# Mutating a nanobody against a bacterial DUF4440 protein

Our target is a bacterial DUF4440 domain-containing protein: MSQDLEQLTALNRDYVASVQNCDVKRFDEILAPEFYCSNPDKTLVDRAAFLEQTARPIAIRNLHAFDVIIRIMGDFAIIHAATSYTTEDGQQATGRYTDCWAKKNGTWLAVSAHVSR

Here is our starting nanobody, numbered sequentially along its chain: QVQLVESGGGLVQAGGSLRLSCAASGFKLSTYEMAWFRRAPGKEREFVAAIEGDGGSIYYADSVKGRFTISRDHAKNTVSLQMNSLRPEDTAVYYCAAQGVPSSKDGENILKTYWGQGTRVTVSA

The two are predicted to dock like this:
Amino acid sequence: MSQDLEQLTALNRDYVASVQNCDVKRFDEILAPEFYCSNPDKTLVDRAAFLEQTARPIAIRNLHAFDVIIRIMGDFAIIHAATSYTTEDGQQATGRYTDCWAKKNGTWLAVSAHVSR
Amino acid sequence: QVQLVESGGGLVQAGGSLRLSCAASGFKLSTYEMAWFRRAPGKEREFVAAIEGDGGSIYYADSVKGRFTISRDHAKNTVSLQMNSLRPEDTAVYYCAAQGVPSSKDGENILKTYWGQGTRVTVSA
Repeated sequence: MSQDLEQLTALNRDYVASVQNCDVKRFDEILAPEFYCSNPDKTLVDRAAFLEQTARPIAIRNLHAFDVIIRIMGDFAIIHAATSYTTEDGQQATGRYTDCWAKKNGTWLAVSAHVSR
Repeated sequence: QVQLVESGGGLVQAGGSLRLSCAASGFKLSTYEMAWFRRAPGKEREFVAAIEGDGGSIYYADSVKGRFTISRDHAKNTVSLQMNSLRPEDTAVYYCAAQGVPSSKDGENILKTYWGQGTRVTVSA
């Protein structure tokens, strides 16, 4: 496994854990300045709005990525995954995400996320 | 070529135990995250347990915590799921999953998830 794949694998875990744990500090470290997220509710949020969104309590539990594919194309990478989680009212649910990462000065930063349900 | 083969499924009475096994070929388990997922009839695929690669953490879904144990045997290249205190709600097809790189020329640039065919577990009241 390449060093870039090892880094992106760890970053994907951090991203999912940061969603589950409302970890604004970790997102502030891994999101690029130009980051945007397409939310399942059809909104598009920039980095600042995404950090505000993350700061709010999360109702879902047991968030885990599965069916993960990481593809590296030079200094750009795409992560495809499904998610498994428990909703606030106790229902088992799944979703998907596609995240884009760019390598900047030797560091991978998230530049885009798209979440669907 | 990567293959994952589950075994150990069957019919069991509520309160009983089963041990599922997943044998991997085409790669070494020590460097890969391994997980168990299940799909009950009419339901979405549900995370059950995961074990990260070298020195990695172990995770369980709330519904199985304290009853199920995931473990890895590096010598046999297997991951196992010990399922105790089984309930009818645990009835599902159980799938082994592994994240890894293909052994092809793309291995430095692609990580994929590989799935087994599944093993059926039925827990009767």

Every structure and binding change we discuss comes from computational prediction, with nothing measured in the lab.

## 1. T31I/E33W/K112L

We begin with binder E33, which forms a salt bridge with target R13, while T31 and K112 graze target M1 and V68. Variant T31I/E33W/K112L behaves in the prediction as a severely compromised binder.

No reliable pose emerges. Losing the charge pair may hurt, but we cannot separate the three mutations. The starting design remains our best so far, the incumbent.

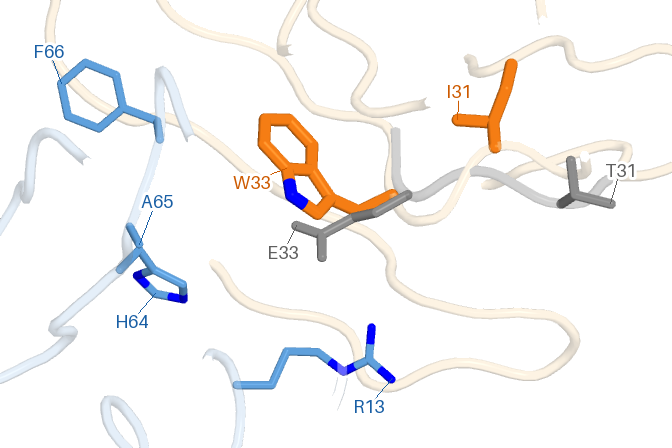
E33W and T31I near target R13 and H64–F66, with old side chains gray, new ones orange and target residues blue. The close-ups each come from a single predicted structure, whose polar contacts are dashed; the text follows the consensus of the predictions, so the two can differ.

## 2. T31I/Y32I/N109I

In CDR1, T31 brushes target M1 and Y32 has no lasting partner. In CDR3, N109 lies against target I72, their backbones hydrogen-bonded. All told, the T31I/Y32I/N109I variant is predicted to bind far more strongly.

I31 makes no steady contact, but I32 meets target M1 and I109 meets target I69. Binder E108 takes over the I72 backbone bond and gains a salt bridge with target R71. Hydrophobic packing and a resettled CDR3 plausibly contribute. We carry all three mutations forward.

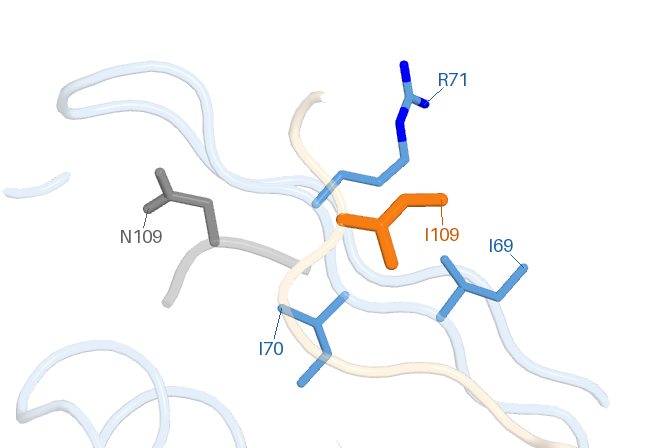
N109I beside target I69, I70 and R71, with the old binder laid onto the new pose.

## 3. E33M/Q99M

Binder E33 now only skims target H64, and Q99 rests against target V68. Assuming the binder acquires E33M/Q99M, the complex is expected to be much less stable.

We get no trustworthy pose to explain why. Perhaps these polar side chains support the loops in a way methionine cannot.

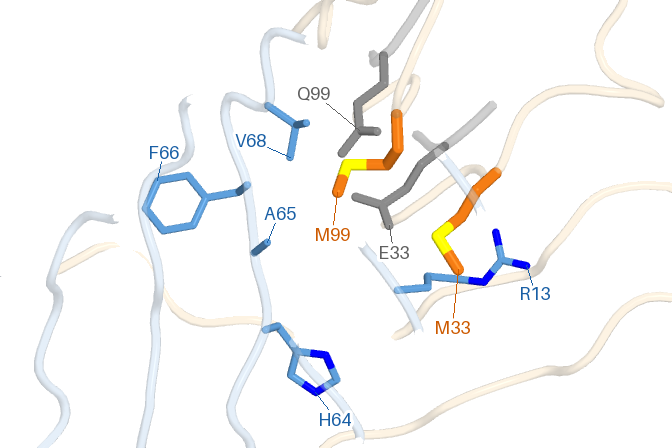
Q99M and E33M with target R13, H64–F66 and V68.

## 4. E52L/V101L

E52, in CDR2, pairs with the positive charge of target R13, while V101, in CDR3, grazes target L5. For the binder carrying E52L/V101L, the modelled association is strongly disfavored relative to the incumbent.

L101 settles against L5, and L52 still touches R13, but the salt bridge disappears, as does binder E44's hydrogen bond to target T94. Added hydrophobic contact apparently cannot repay those losses.

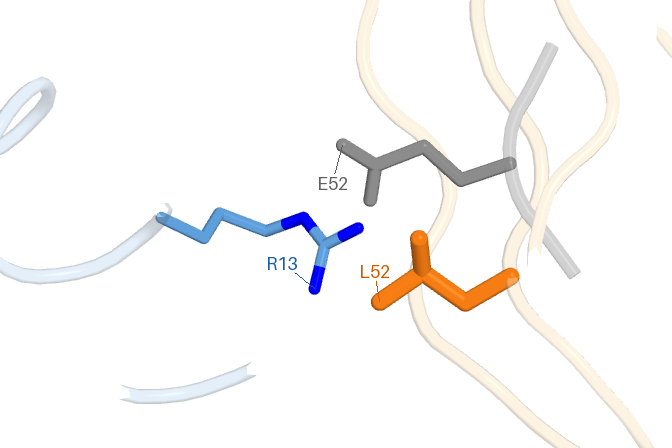
E52L beside target R13.

## 5. I32D/E33N/E52Q

Binder I32 contacts target M1, E33 skims target H64, and E52 holds the R13 salt bridge. For this candidate, I32D/E33N/E52Q, computed binding is far weaker than the incumbent's.

N33 and Q52 both hydrogen-bond to target R13, while D32 lets go of M1. Neutral amides probably replace a charge pair poorly, and aspartate seems ill suited to a hydrophobic neighbor.

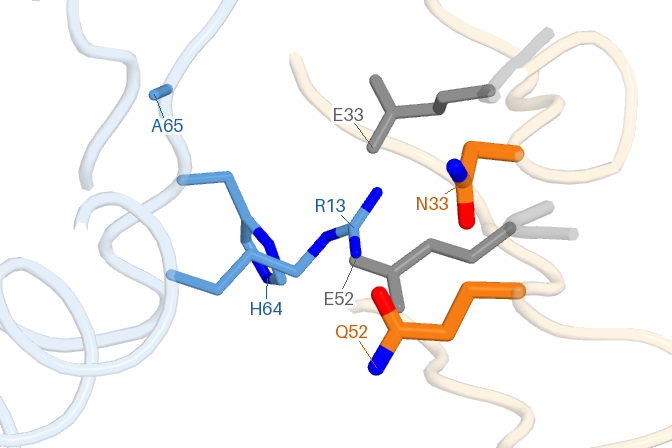
E52Q and E33N with target R13, H64 and A65.

## 6. A50S/V101N/K112R

Now consider light contacts: binder A50 with target H64, V101 with target L5, and K112 with target V68 and I69. By prediction, A50S/V101N/K112R is likely a setback.

S50 loses its contact, while N101 and R112 keep theirs, so the contacts explain little. Making two hydrophobic side chains polar may disturb the binder's own packing.

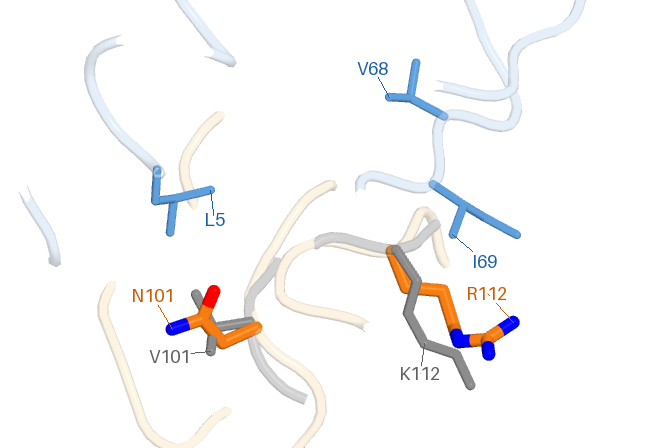
K112R and V101N with target L5, V68 and I69.

## 7. Q99L/I109Y/K112R

Within CDR3, Q99 leans on target V68, I109 leans on target I69, and K112 brushes both. Variant Q99L/I109Y/K112R is modelled as a badly compromised binder.

Its placement is too uncertain to interpret. Tyrosine might fit poorly where isoleucine sat, though losing Q99 could matter as much.

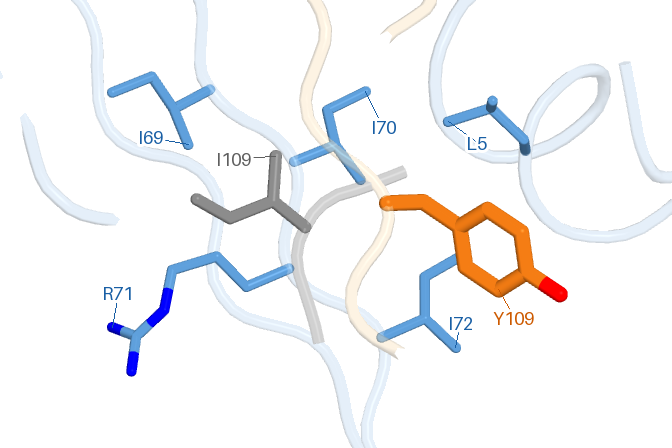
I109Y with target L5 and I69–I72.

## 8. L29G/E52L/Q99L

L29, in CDR1, has no steady target partner, whereas E52 pairs with target R13 and Q99 meets target V68. All told, the L29G/E52L/Q99L variant is predicted to bind more weakly.

L52 touches R13 without a salt bridge, and L99 only grazes target T9 and V68. The backbone bond to target I72 passes from binder E108 to I109. The missing charge is again a reasonable suspect.

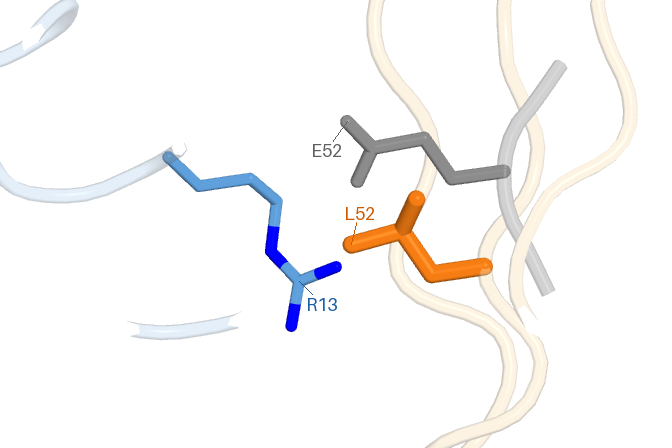
E52L next to target R13.

## 9. E33W/Q99V/E108I

Binder E108 is busy: it pairs with target R71, touches M73 and bonds to the I72 backbone. E33 skims target H64, and Q99 contacts target V68. With E33W/Q99V/E108I, the complex is expected to be far less stable.

No dependable pose results. Isoleucine cannot form the R71 salt bridge, but the other mutations may share the blame.

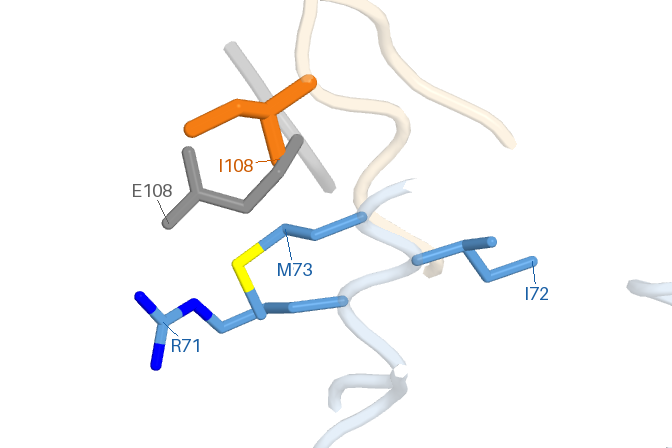
E108I with target R71, I72 and M73.

## 10. S103P/K112R

In CDR3, S103 makes no lasting target contact, and K112 lightly touches target V68 and I69. For the binder carrying S103P/K112R, predicted association is favored over the incumbent.

Neither position changes partners, so their contacts offer no explanation. Proline may stiffen the loop in a useful shape, although nothing isolates it from K112R, which also appears in losing candidates. Both mutations join the incumbent.

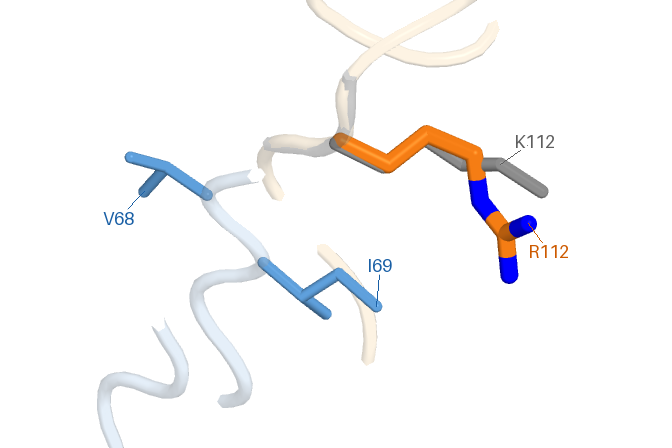
K112R beside target V68 and I69.

## 11. I109Y/L111F

Binder I109 rests on target I69. L111 nestles against target L5 and I70 and bonds to the I70 backbone. When we assess I109Y/L111F, computed binding is much weaker than the incumbent's.

Y109 moves to target L5, while F111 contacts target T9, V68 and I70 but lacks the backbone bond. The aromatic rings probably push CDR3 out of alignment with the target strand.

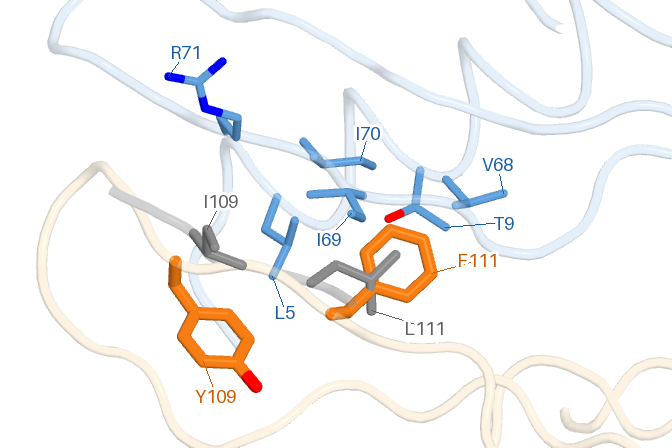
L111F and I109Y with target L5, T9 and V68–R71.

## 12. I32F/E52L/I109T

Binder I32 now reaches target M1 and the helix residues L5 and T9. E52 pairs with target R13, and I109 touches target I69. The prediction makes I32F/E52L/I109T a likely major setback.

F32 adds target E6, but L52 loses the salt bridge, T109 only skims the strand, and binder E108 loses its bond to target I72. Extra helix contact seemingly cannot offset that.

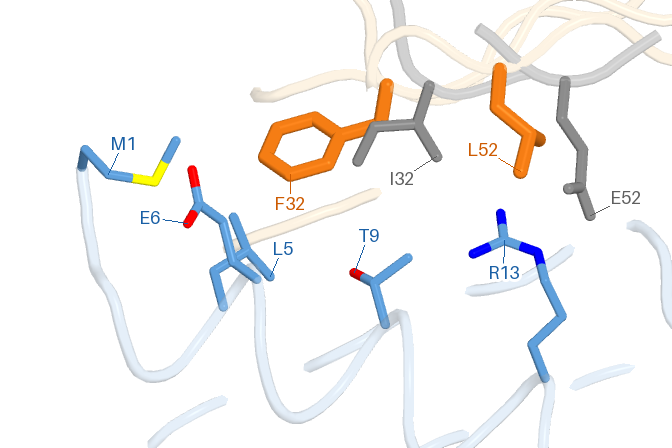
I32F and E52L with target M1, L5, E6, T9 and R13.

## 13. I32Y/E33N/R112I

Binder I32 lies against target M1, L5 and T9. E33 brushes target H64 and A65, and R112 brushes target V68 and I69. Variant I32Y/E33N/R112I is computed to be a greatly compromised binder.

Without a credible pose, the cause stays open. Notice, though, that every candidate replacing E33 has fared badly.

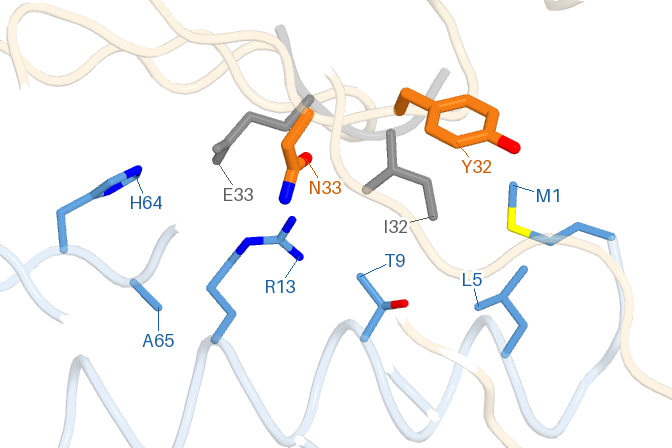
I32Y and E33N laid onto the earlier design's pose, with target M1, L5, T9, R13, H64 and A65.

## 14. K28T/Q99L

K28, in CDR1, has no regular target contact, and Q99 sits against target V68. Should the binder acquire K28T/Q99L, the modelled complex becomes less stable.

T28 stays unengaged, L99 keeps V68, and binder E44 and R112 even gain contacts, so the interface doesn't explain this. Glutamine's amide may matter, but we cannot exclude K28T.

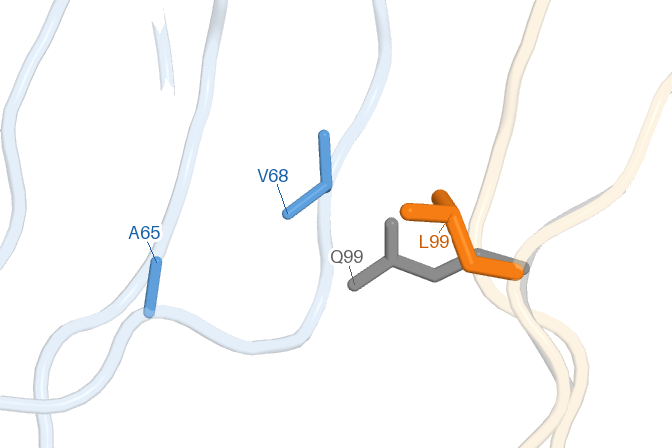
Q99L with target A65 and V68.

## 15. I32L/E108I/R112Y

Binder I32 covers target M1, L5 and T9, E108 engages target R71 through M73, and R112 grazes target V68 and I69. With I32L/E108I/R112Y, predicted association is disfavored relative to the incumbent.

Y112 settles onto I69, but L32 retains only M1, and I108 keeps only the I72 backbone bond. Reduced helix coverage and the lost R71 salt bridge are plausible causes.

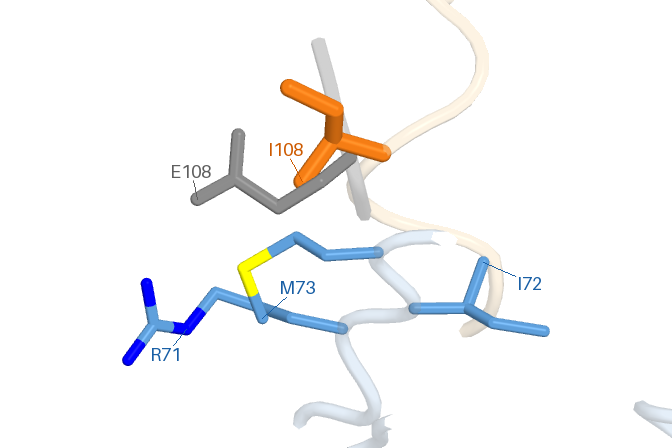
E108I alongside target R71, I72 and M73.

## What this target wants

Our best design carries T31I/Y32I/S103P/N109I/K112R and is predicted to bind far better than the start, with a confidently modelled interface: QVQLVESGGGLVQAGGSLRLSCAASGFKLSIIEMAWFRRAPGKEREFVAAIEGDGGSIYYADSVKGRFTISRDHAKNTVSLQMNSLRPEDTAVYYCAAQGVPPSKDGEIILRTYWGQGTRVTVSA

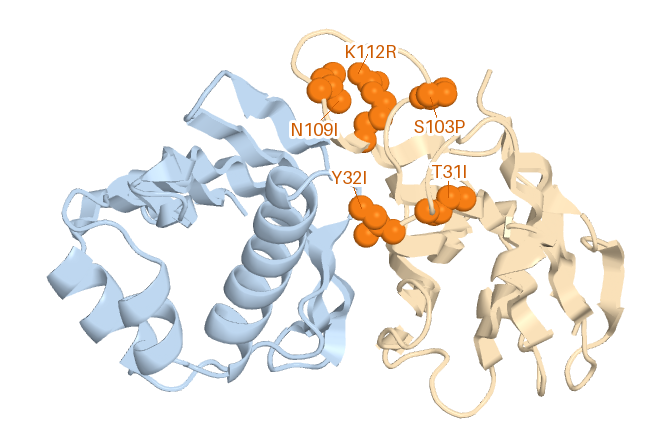
The final complex, with the target pale blue, the binder pale orange and mutated side chains as orange spheres.

So what do the predictions favor? First, a CDR3 running along the target's strand, with backbone bonds from binder E108 to target I72, I110 and L111 to target I70, and T113 to target V68. Aliphatic side chains at binder 109 through 111 suit this hydrophobic stretch, as isoleucine at 32 suits the nearby helix.

Second, they favor acids facing arginines: binder E52, D62 and E108 meet target R13, R61 and R71. Binder aromatics F37, F47, Y59 and W115 cover target H64, F66 and D67, although these aromatics, like D62, go untested.

Finally, they discourage neutralizing binder E52 or E108, replacing E33 or Q99, and putting aromatic rings at 109 or 111. Because mutations always arrive together here, each preference remains an inference.